Reshaping a nanobody interface, round by round

The target is a type I restriction modification DNA specificity domain-containing protein from Enterobacterales, possibly a single domain of it: MKISIPLPSLSEQKKIAYEEGIKENMRKLQDNLSAPVIDTGSEINVAGFSDKHLLTEENGWEPPAGELIDAWFTQFKRAFPEYNSDKKLGYLLGMVGSNTDRRIRTFRTGERPIPYGVWRRFLVITGRVNQEILEVKGFFVD

The starting nanobody, numbered sequentially like the target rather than by an antibody scheme: QVQLVESGGGLVQAEGSLRLSCLVSGDIDDIYIMGWYRQAPGKQREFVARITSAGVTTYADSVRGRFTISKDNSKKTLYLQMGSLQPEDTAVYYCRLSDDIEYWGQGTQVTVSS

Here is the predicted structure of the unmutated complex.
Amino acid sequence: MKISIPLPSLSEQKKIAYEEGIKENMRKLQDNLSAPVIDTGSEINVAGFSDKHLLTEENGWEPPAGELIDAWFTQFKRAFPEYNSDKKLGYLLGMVGSNTDRRIRTFRTGERPIPYGVWRRFLVITGRVNQEILEVKGFFVD
Amino acid sequence: QVQLVESGGGLVQAEGSLRLSCLVSGDIDDIYIMGWYRQAPGKQREFVARITSAGVTTYADSVRGRFTISKDNSKKTLYLQMGSLQPEDTAVYYCRLSDDIEYWGQGTQVTVSS
């Protein structure tokens, strides 16, 4: 007796792949609960700075002061040797290009405000905020 | 090897003045941010003032108008001119230099008596 499992249609294969991606993301999110607690020490008193940089953009977000960026980026680079430069940190935060290190430095000096998306990614990977979950409005068929 | 050595601390009466110096020695070419921080007993280290390579200065609200940060690039020296000192300014003052990594001095004690 021959037993065969029919292959799903191409549309069904894409849906199955999407579902498996969701399951993997749920596992990763659960794994994040076990991330190490890193004691940043007493290098800076955060109470002296606005906390509006923790808000989402729709809730009145404002970029952090350069002093805060500098302190928190420095702490991160010290804690994670694989990201121990502004260039490597910038790539981790989704920046690209040969000027990534200079752009990070302009955020640390306060010359340019850090973009919401770059800062938000930093907040997420350091456990300060949860990831934003976007609503899927629909699956468009091509 | 980069080293930061603070000097100029001491005991001073309220309303007095002090000038702190931080000498940067060692092989470092690109200094983007230099600053002063302070730590009083039992408290977290707090920001006091900083200066960027472009000469832009920023101050904590508690010292604005009383303290002035400056630098002399030819002497590789950072300064903090402290005026109108109050007992609340009593702390160990640290020099910080920030490149890709950060460097700290060992600190200099400032004590302001009433």
């Amino acid at each position: 007796m021959k037993i065969s499992i029919p292959l799903p249609s191409l549309s069904e294969q894409k849906k199955i792949a999407y579902e498996e991606g969701i399951k993997e993301n749920m596992r990763k999110l659960q794994d994040n609960l076990s991330a190490p607690v890193i004691d940043t020490g007493s290098e800076i008193n955060v109470a002296g700075f606005s906390d509006k940089h923790l808000l989402t953009e729709e809730n009145g977000w404002e970029p952090p002061a350069g002093e805060l960026i500098d302190a928190w980026f420095t702490q991160f680079k010290r804690a994670f040797p694989e990201y121990n430069s502004d260039k490597k940190l910038g790539y981790l935060l989704g920046m690209v290009g040969s000027n990534t290190d200079r752009r990070i430095r302009t955020f640390r000096t306060g010359e340019r405000p850090i973009p919401y998306g770059v800062w938000r990614r930093f907040l997420v990977i350091t456990g300060r905020v949860n990831q934003e979950i976007l609503e899927v409005k629909g699956f468009f068929v091509d | 090897q980069v080293q930061l050595v603070e000097s100029g601390g001491g005991l001073v009466q309220a309303e007095g003045s002090l000038r702190l110096s931080c000498l940067v020695s060692g092989d470092i070419d690109d200094i983007y941010i230099m600053g002063w921080y302070r730590q009083a007993p039992g408290k977290q280290r707090e920001f006091v003032a900083r200066i960027t390579s472009a000469g832009v200065t920023t101050y904590a609200d508690s010292v604005r108008g009383r303290f002035t940060i400056s630098k002399d690039n030819s002497k590789k020296t950072l300064y903090l001119q402290m005026g109108s000192l109050q007992p609340e300014d009593t702390a160990v003052y640290y020099c910080r230099l920030s490149d890709d990594i950060e460097y700290w001095g060992q600190g200099t004690q400032v004590t302001v008596s009433s």

All structures and outcomes here are computed predictions, and none is measured in a lab.

Round 1. Problem: The binder's Tyr32, in CDR1, packs and hydrogen-bonds against target Arg105. In CDR3, its Asp100 hydrogen-bonds with target Lys77 and Asp86, while its Ile101 grazes target Asn84. Does the Y32D/D100Q/I101H variant hold on more tightly? Solution: Seemingly not; its predicted grip loosens. The model cannot place it reliably, so no single swap can be blamed, and the starting design stays.

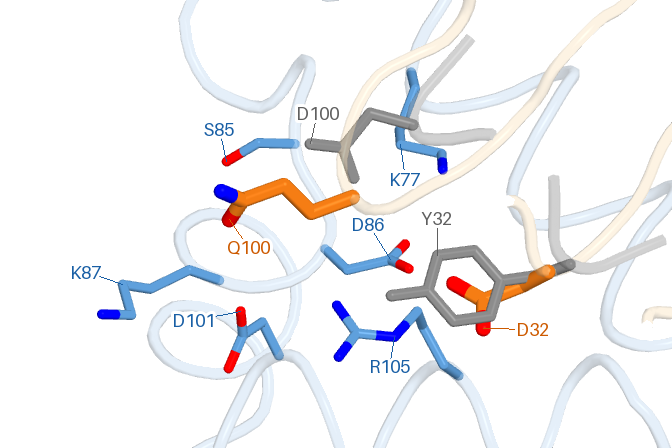
D100Q and Y32D near target Lys77, Asp86 and Arg105, with old side chains gray, new ones orange and target residues blue. The close-ups each come from a single predicted structure, whose polar contacts are dashed; only those that persist from model to model count as bonds in the text.

Round 2. Problem: In CDR3, the binder's Ser98 hydrogen-bonds to target Asp70 and Arg108, and its Ile101 only brushes target Asn84. Would one anticipate weaker binding from S98A/I101Y? Solution: No, much better binding is predicted, and this becomes the best design so far. Tyr101 packs on the target's Asn84 and Ser85 loop, while Ala98 gives up both hydrogen bonds. Elsewhere, binder Asp29 gains a salt bridge to target Arg105, Tyr32 slips off that arginine, and binder Arg50 loses its bridge to target Glu67. The broad ring may cover the loop better than isoleucine, though the two swaps cannot be judged separately.

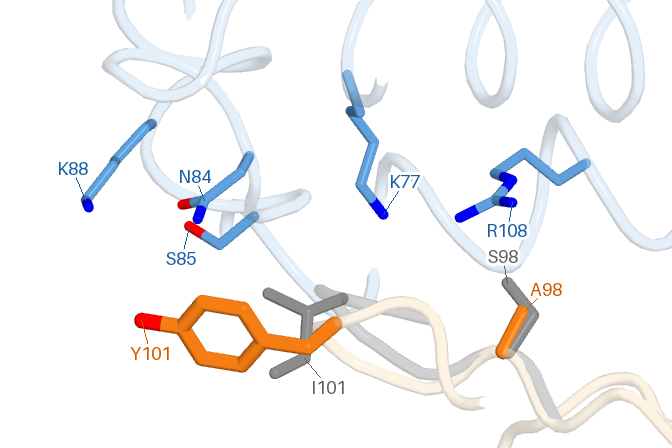
I101Y and S98A near target Asn84, Ser85 and Arg108, with the old binder laid onto the new pose.

Round 3. Problem: The binder's Ile33, in CDR1, packs against Asp70, Arg108 and Thr109, bridging two target helices. Could I33T give a tighter hold? Solution: No, a far looser hold is predicted, with no dependable placement, and the swap is dropped. Threonine is also branched, but smaller and polar. This spot probably needs isoleucine's nonpolar bulk, since even charged target side chains offer carbon surfaces to pack against.

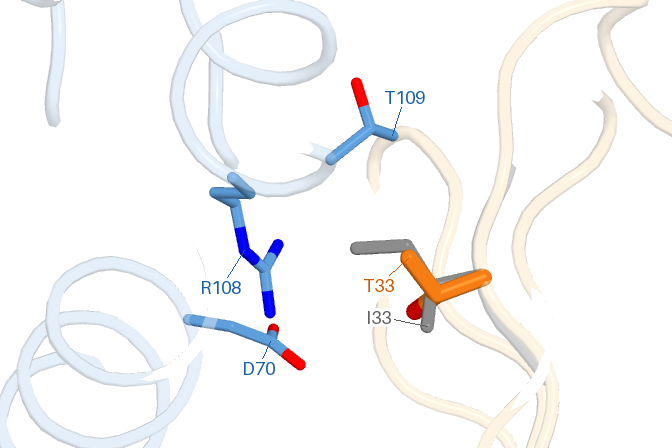
I33T beside target Asp70, Arg108 and Thr109.

Round 4. Problem: The binder's Tyr32 now just skims target Arg105 and Thr109. Its Asp99, in CDR3, packs on Arg105 and hydrogen-bonds to it through the backbone, and its Tyr101 rests on target Asn84 and Ser85. Is Y32R/D99P/Y101F predicted to bind less or more avidly than the best design so far? Solution: Far less avidly, with no settled position, so it is discarded. Arginine may be repelled by Arg105, and proline may distort CDR3, but neither effect is isolated.

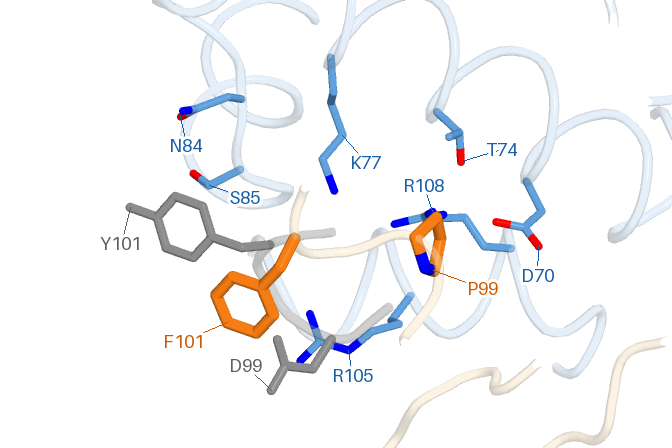
D99P and Y101F near target Asn84, Ser85, Arg105 and Arg108, with the variant laid onto the earlier design's pose.

Round 5. Problem: Consider the binder's lightly touching Tyr32, its Ile33 against target Asp70, Arg108 and Thr109, and its Tyr101 against target Asn84 and Ser85. Is Y32W/I33T/Y101F likely to strengthen binding? Solution: No, it is predicted to weaken binding greatly and is set aside. Its placement is uncertain, as with I33T alone. That swap could explain the whole loss, so we learn little about the two new rings.

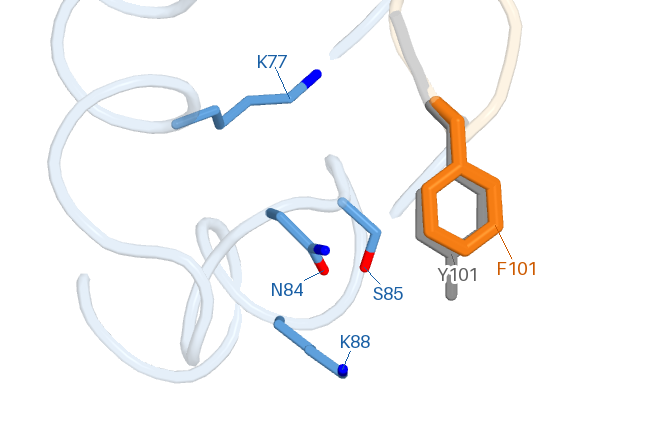
Y101F near target Lys77, Asn84, Ser85 and Lys88.

Round 6. Problem: The binder's Asp29, in CDR1, forms salt bridges with target Arg102 and Arg105, but also lies near target Asp101, a like charge. Does the D29S variant hold on more tightly? Solution: Seemingly yes; the modelled grip tightens, and Ser29 is carried forward. It hydrogen-bonds to Arg105, while binder Asp99 loses its backbone bond to that residue. A small neutral hydroxyl may keep a useful contact while escaping repulsion from Asp101, enough to outweigh the lost salt bridges.

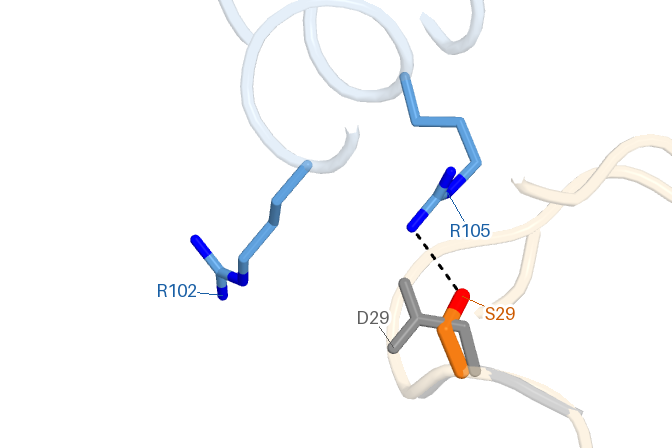
D29S beside target Arg102 and Arg105.

Round 7. Problem: The binder's Ser29 hydrogen-bonds to target Arg105. Its Glu102, in CDR3, packs on target Thr74 and Lys77 and forms salt bridges with Lys77 and Arg108. Would one anticipate weaker binding from S29N/E102L? Solution: Yes, much weaker binding is predicted, and the pair is not kept. No trustworthy complex emerges. Leucine cannot balance two positive neighbors, which is a plausible cause, although Asn29 may contribute.

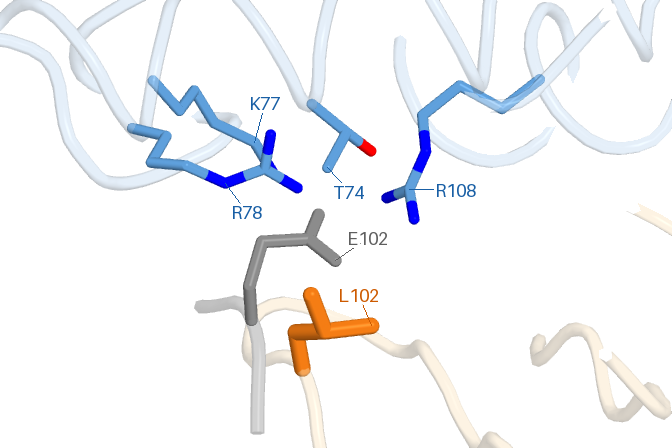
E102L among target Thr74, Lys77, Arg78 and Arg108.

Round 8. Problem: The binder's Asp99 now forms a salt bridge with target Arg105, and its Glu102 pairs with target Lys77 and Arg108. Could D99Y/E102F give a tighter hold? Solution: No, the computed hold is far looser, the docking is unresolved, and both swaps are dropped. Aromatic rings can lie against positive side chains, but here they apparently cannot replace the two acids together.

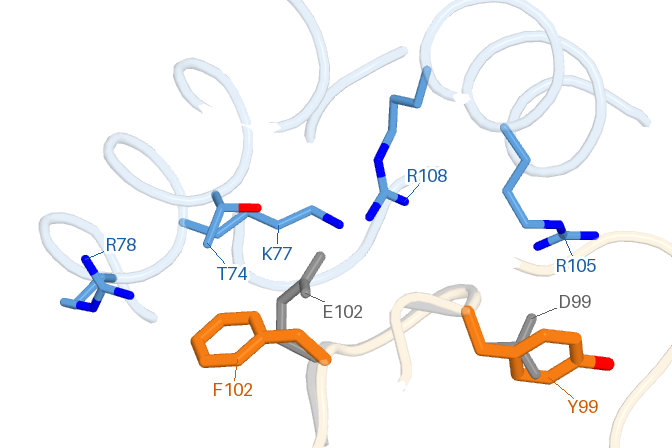
E102F and D99Y near target Lys77, Arg105 and Arg108.

Round 9. Problem: The binder's Val56, in CDR2, makes no lasting contact with the target. Is V56S predicted to bind less or more avidly than the best design so far? Solution: About equally avidly, so Val56 stays. Serine finds no steady partner either, which suggests that this position contributes little to the interface.

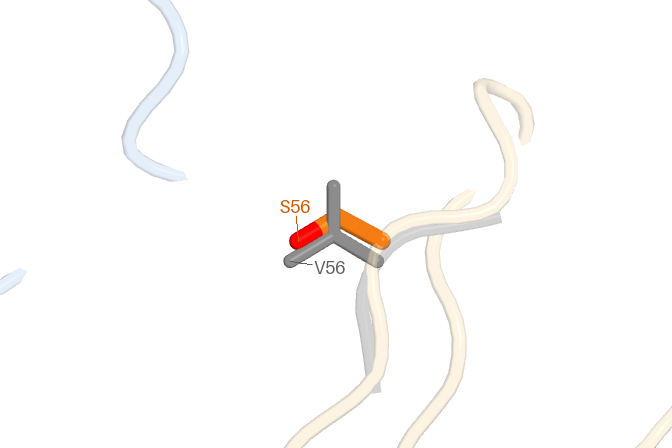
V56S, with no target residue close enough to be drawn.

Round 10. Problem: The binder's Thr52, in CDR2, packs on target Thr109. In CDR3, its Arg96 forms a salt bridge with target Asp70 and a hydrogen bond with Thr74, while its Asp100 hydrogen-bonds to target Lys77 and the backbone of Asp86 and Lys87. Is T52R/R96Q/D100I likely to strengthen binding? Solution: No, a large weakening is predicted, and the variant is rejected. The model finds no convincing arrangement. Crowding at position 52, lost charge at 96 or lost hydrogen bonds at 100 could each be responsible.

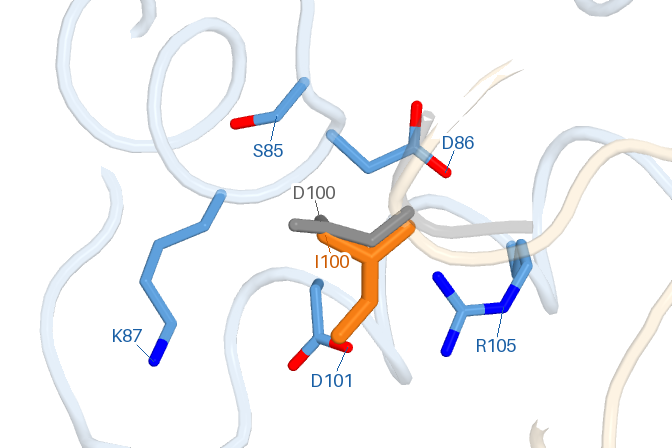
D100I near target Ser85, Asp86 and Lys87, with the variant laid onto the earlier design's pose.

Round 11. Problem: The binder's Asp100 packs on target Ser85 and bonds to the backbone of Asp86 and Lys87, yet sits near the negative charges of target Asp86 and Asp101. Does the D100L variant hold on more tightly? Solution: Seemingly not; its predicted grip loosens sharply, so Asp100 stays. Leu100 has no steady contact. The binder's Ser29 and Asp99 also lose target Arg105, and its Arg50 loses a salt bridge to target Asp70. Aspartate probably anchors CDR3 by accepting hydrogen bonds from the backbone at the start of a target helix, which leucine's side chain cannot do.

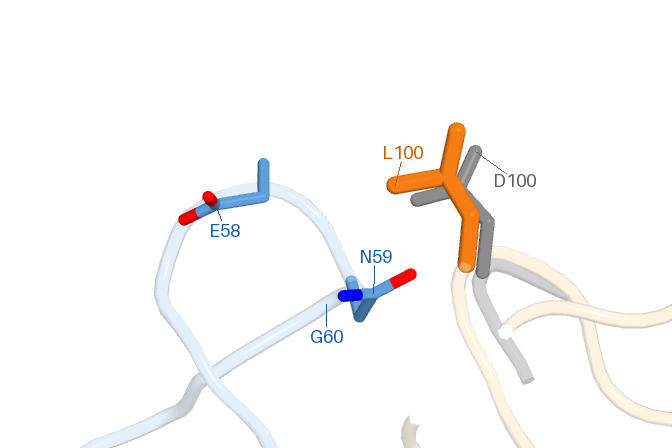
D100L with target Glu58, Asn59 and Gly60, the old binder laid onto the new pose.

Round 12. Problem: The binder's Met34, in CDR1, and Ala54, in CDR2, have no steady target contacts. Its Thr58, also in CDR2, packs and hydrogen-bonds against target Glu67. Would one anticipate weaker binding from M34L/A54K/T58N? Solution: No, better binding is predicted, and all three swaps enter the best design so far. Lys54 reaches Glu111 on a target loop, packing against it and forming a salt bridge. Asn58 still packs on Glu67 without the hydrogen bond, and Leu34 makes no lasting contact. The new charge pair is a plausible explanation, but no variant tests it alone.

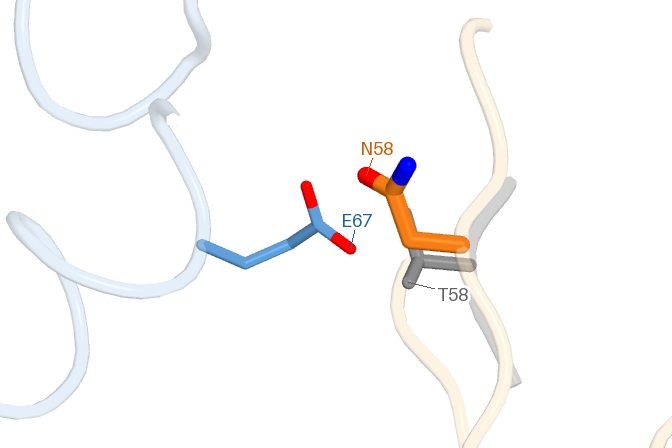
T58N beside target Glu67.

Round 13. Problem: The binder's Asp99 pairs with target Arg105, and its Asp100 bonds to the target backbone at Asp86 and Lys87. Could D99R/D100H give a tighter hold? Solution: No, a far looser hold is predicted, and both aspartates stay. Arg99 merely grazes its neighbors, and binder Ser29 loses its bond to Arg105. His100 keeps its backbone bonds to target Lys77 and Asp86, but lacks aspartate's side-chain bonds. Both the charge reversal and the weakened anchor may matter.

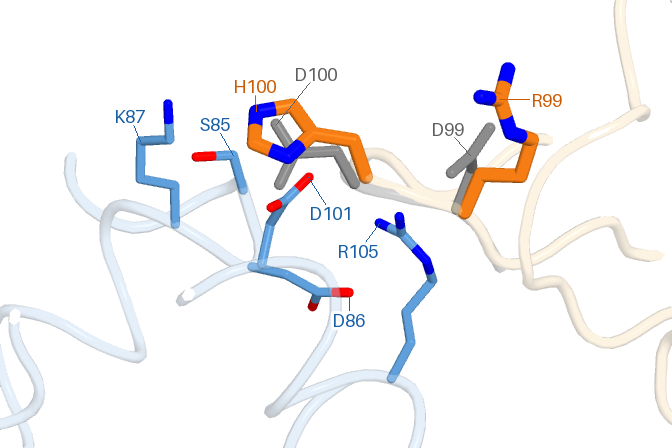
D100H and D99R near target Ser85, Asp86, Lys87 and Arg105.

Round 14. Problem: The binder's Asn58 packs on target Glu67, its Asp99 pairs with target Arg105, and its Asp100 bonds to target Lys77, Asp86 and Lys87. Is N58H/D99Y/D100P predicted to bind less or more avidly than the best design so far? Solution: Far less avidly, and it is discarded. With no reliable structure, we can only infer causes: tyrosine removes a charge pair, and proline has neither a carboxylate nor a backbone NH for hydrogen bonding. The role of His58 is unknown.

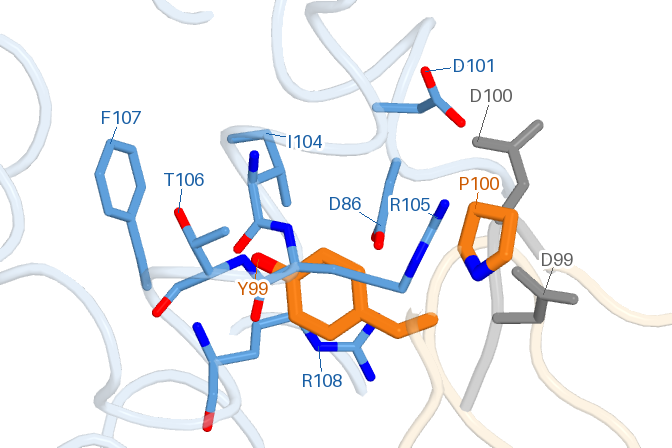
D100P and D99Y near target Asp86, Asp101, Arg105 and Arg108, with the variant laid onto the earlier design's pose.

Round 15. Problem: The binder's Asp30, in CDR1, forms a salt bridge with target Arg102. Its Arg50, in CDR2, packs on target Glu67, pairs with Asp70 and hydrogen-bonds to the backbone of Arg108 and Thr109. Is D30E/R50N likely to strengthen binding? Solution: No, much weaker binding is predicted, so neither swap is kept. Glu30 preserves its salt bridge, but Asn50 holds no steady contact. The binder's framework residues Gln44 and Phe47 also come away from target Gly41 and Ile44. Losing arginine's reach and charge is the likelier cause.

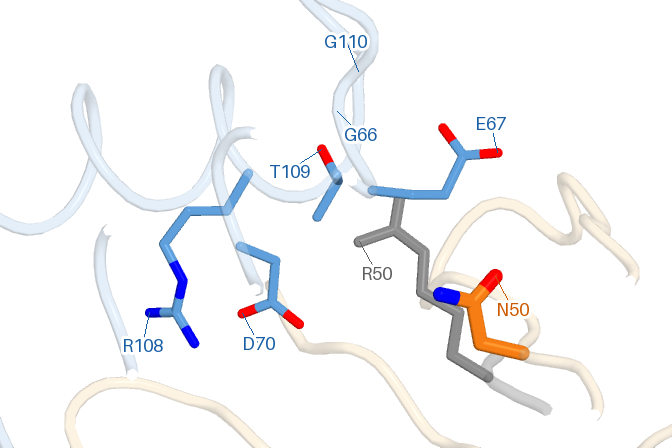
R50N near target Glu67, Asp70, Arg108 and Thr109.

Round 16. Problem: In CDR1, the binder's Ile31 packs on target Arg102 and Arg105, and its Ile33 on target Asp70, Arg108 and Thr109. Does the I31D/I33V variant hold on more tightly? Solution: Seemingly not; the modelled grip loosens greatly, and both isoleucines stay. Asp31 gains a salt bridge to Arg102, but binder Asp30 loses its own, and the new acid lies near target Glu111. Val33 packs only on Thr109. The added charge seems merely to relocate a bond, while valine, like threonine, may be too small.

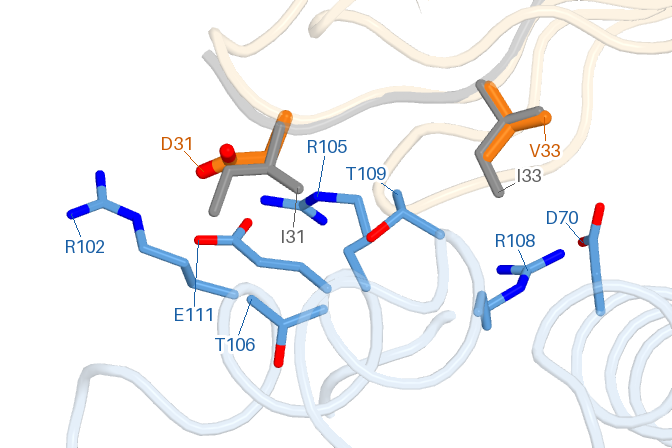
I31D and I33V near target Asp70, Arg102, Arg105, Thr109 and Glu111.

Round 17. Problem: The binder's Ala98 lightly touches target Asp70, Arg105 and Arg108, and its Asp99 pairs with Arg105. Would one anticipate weaker binding from A98S/D99S? Solution: Yes, weaker binding is predicted, and the pair is dropped. Both serines hydrogen-bond to Arg108, Ser99 through its backbone, and binder Glu102 gains a salt bridge to target Arg78. However, Arg105 loses its salt bridge and its hydrogen bonds to binder Ser29 and Ile31. The new bonds apparently cannot repay the losses around Arg105.

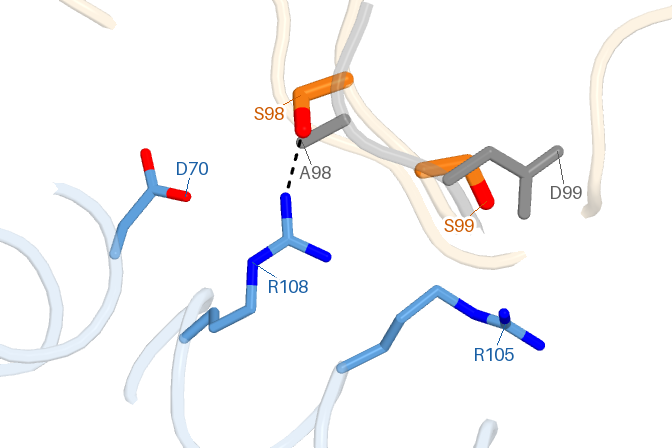
D99S and A98S near target Asp70, Arg105 and Arg108.

Round 18. Problem: The binder's Tyr32 skims target Arg105 and Thr109, its Tyr101 packs on target Asn84 and Ser85, and its Glu102 pairs with target Lys77 and Arg108. Could Y32S/Y101T/E102K give a tighter hold? Solution: No, the predicted hold is far looser, with no credible placement, and the variant is set aside. Lysine would face two like charges and threonine would cover less of the loop, though the three effects cannot be separated.

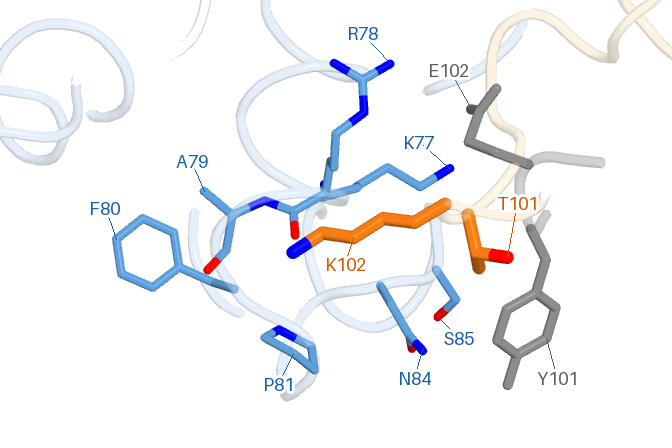
Y101T and E102K near target Lys77, Arg78, Asn84 and Ser85, with the variant laid onto the earlier design's pose.

The best design overall comes from round 12 and carries D29S/M34L/A54K/T58N/S98A/I101Y. It has a confidently modelled interface and is predicted to bind far better than the starting nanobody.

Its sequence is: QVQLVESGGGLVQAEGSLRLSCLVSGDISDIYILGWYRQAPGKQREFVARITSKGVTNYADSVRGRFTISKDNSKKTLYLQMGSLQPEDTAVYYCRLADDYEYWGQGTQVTVSS

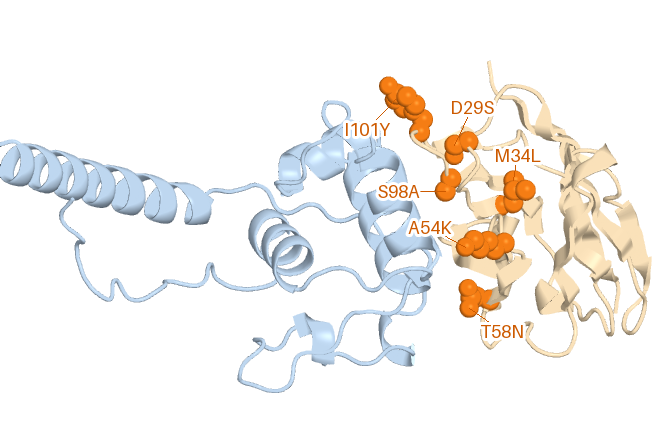
The whole final complex, with the target pale blue, the binder pale orange and side chains that differ from the start as orange spheres.

What, then, does this target want? The clearest evidence comes from single swaps. The predictions favor a bulky nonpolar Ile33 against target Asp70, Arg108 and Thr109, an Asp100 that can bond to the target backbone at Asp86 and Lys87, and a small neutral Ser29 beside target Arg105. Binder position 56 appears to matter little.

Less directly, the predictions favor matched charges. The binder's Asp30, Asp99 and Glu102 meet the target's Arg102, Arg105, Lys77 and Arg108, while its Arg50 and Arg96 meet Asp70, and its Lys54 meets Glu111. They also favor the binder's Ile31 packing on Arg102 and Arg105, and its aromatic Tyr101 on the Asn84 and Ser85 loop, accompanied by a small Ala98. Binder framework residues add contacts along the target loop from Gly41 to Ile44.

The predictions argue against shrinking the binder's Ile33, replacing its Asp100 with a nonpolar residue, shortening its Arg50, or removing or reversing the charges at 99 and 102, though those last positions and Arg50 change only alongside others. A new salt bridge or hydrogen bond is no assurance of better predicted binding when it displaces existing contacts.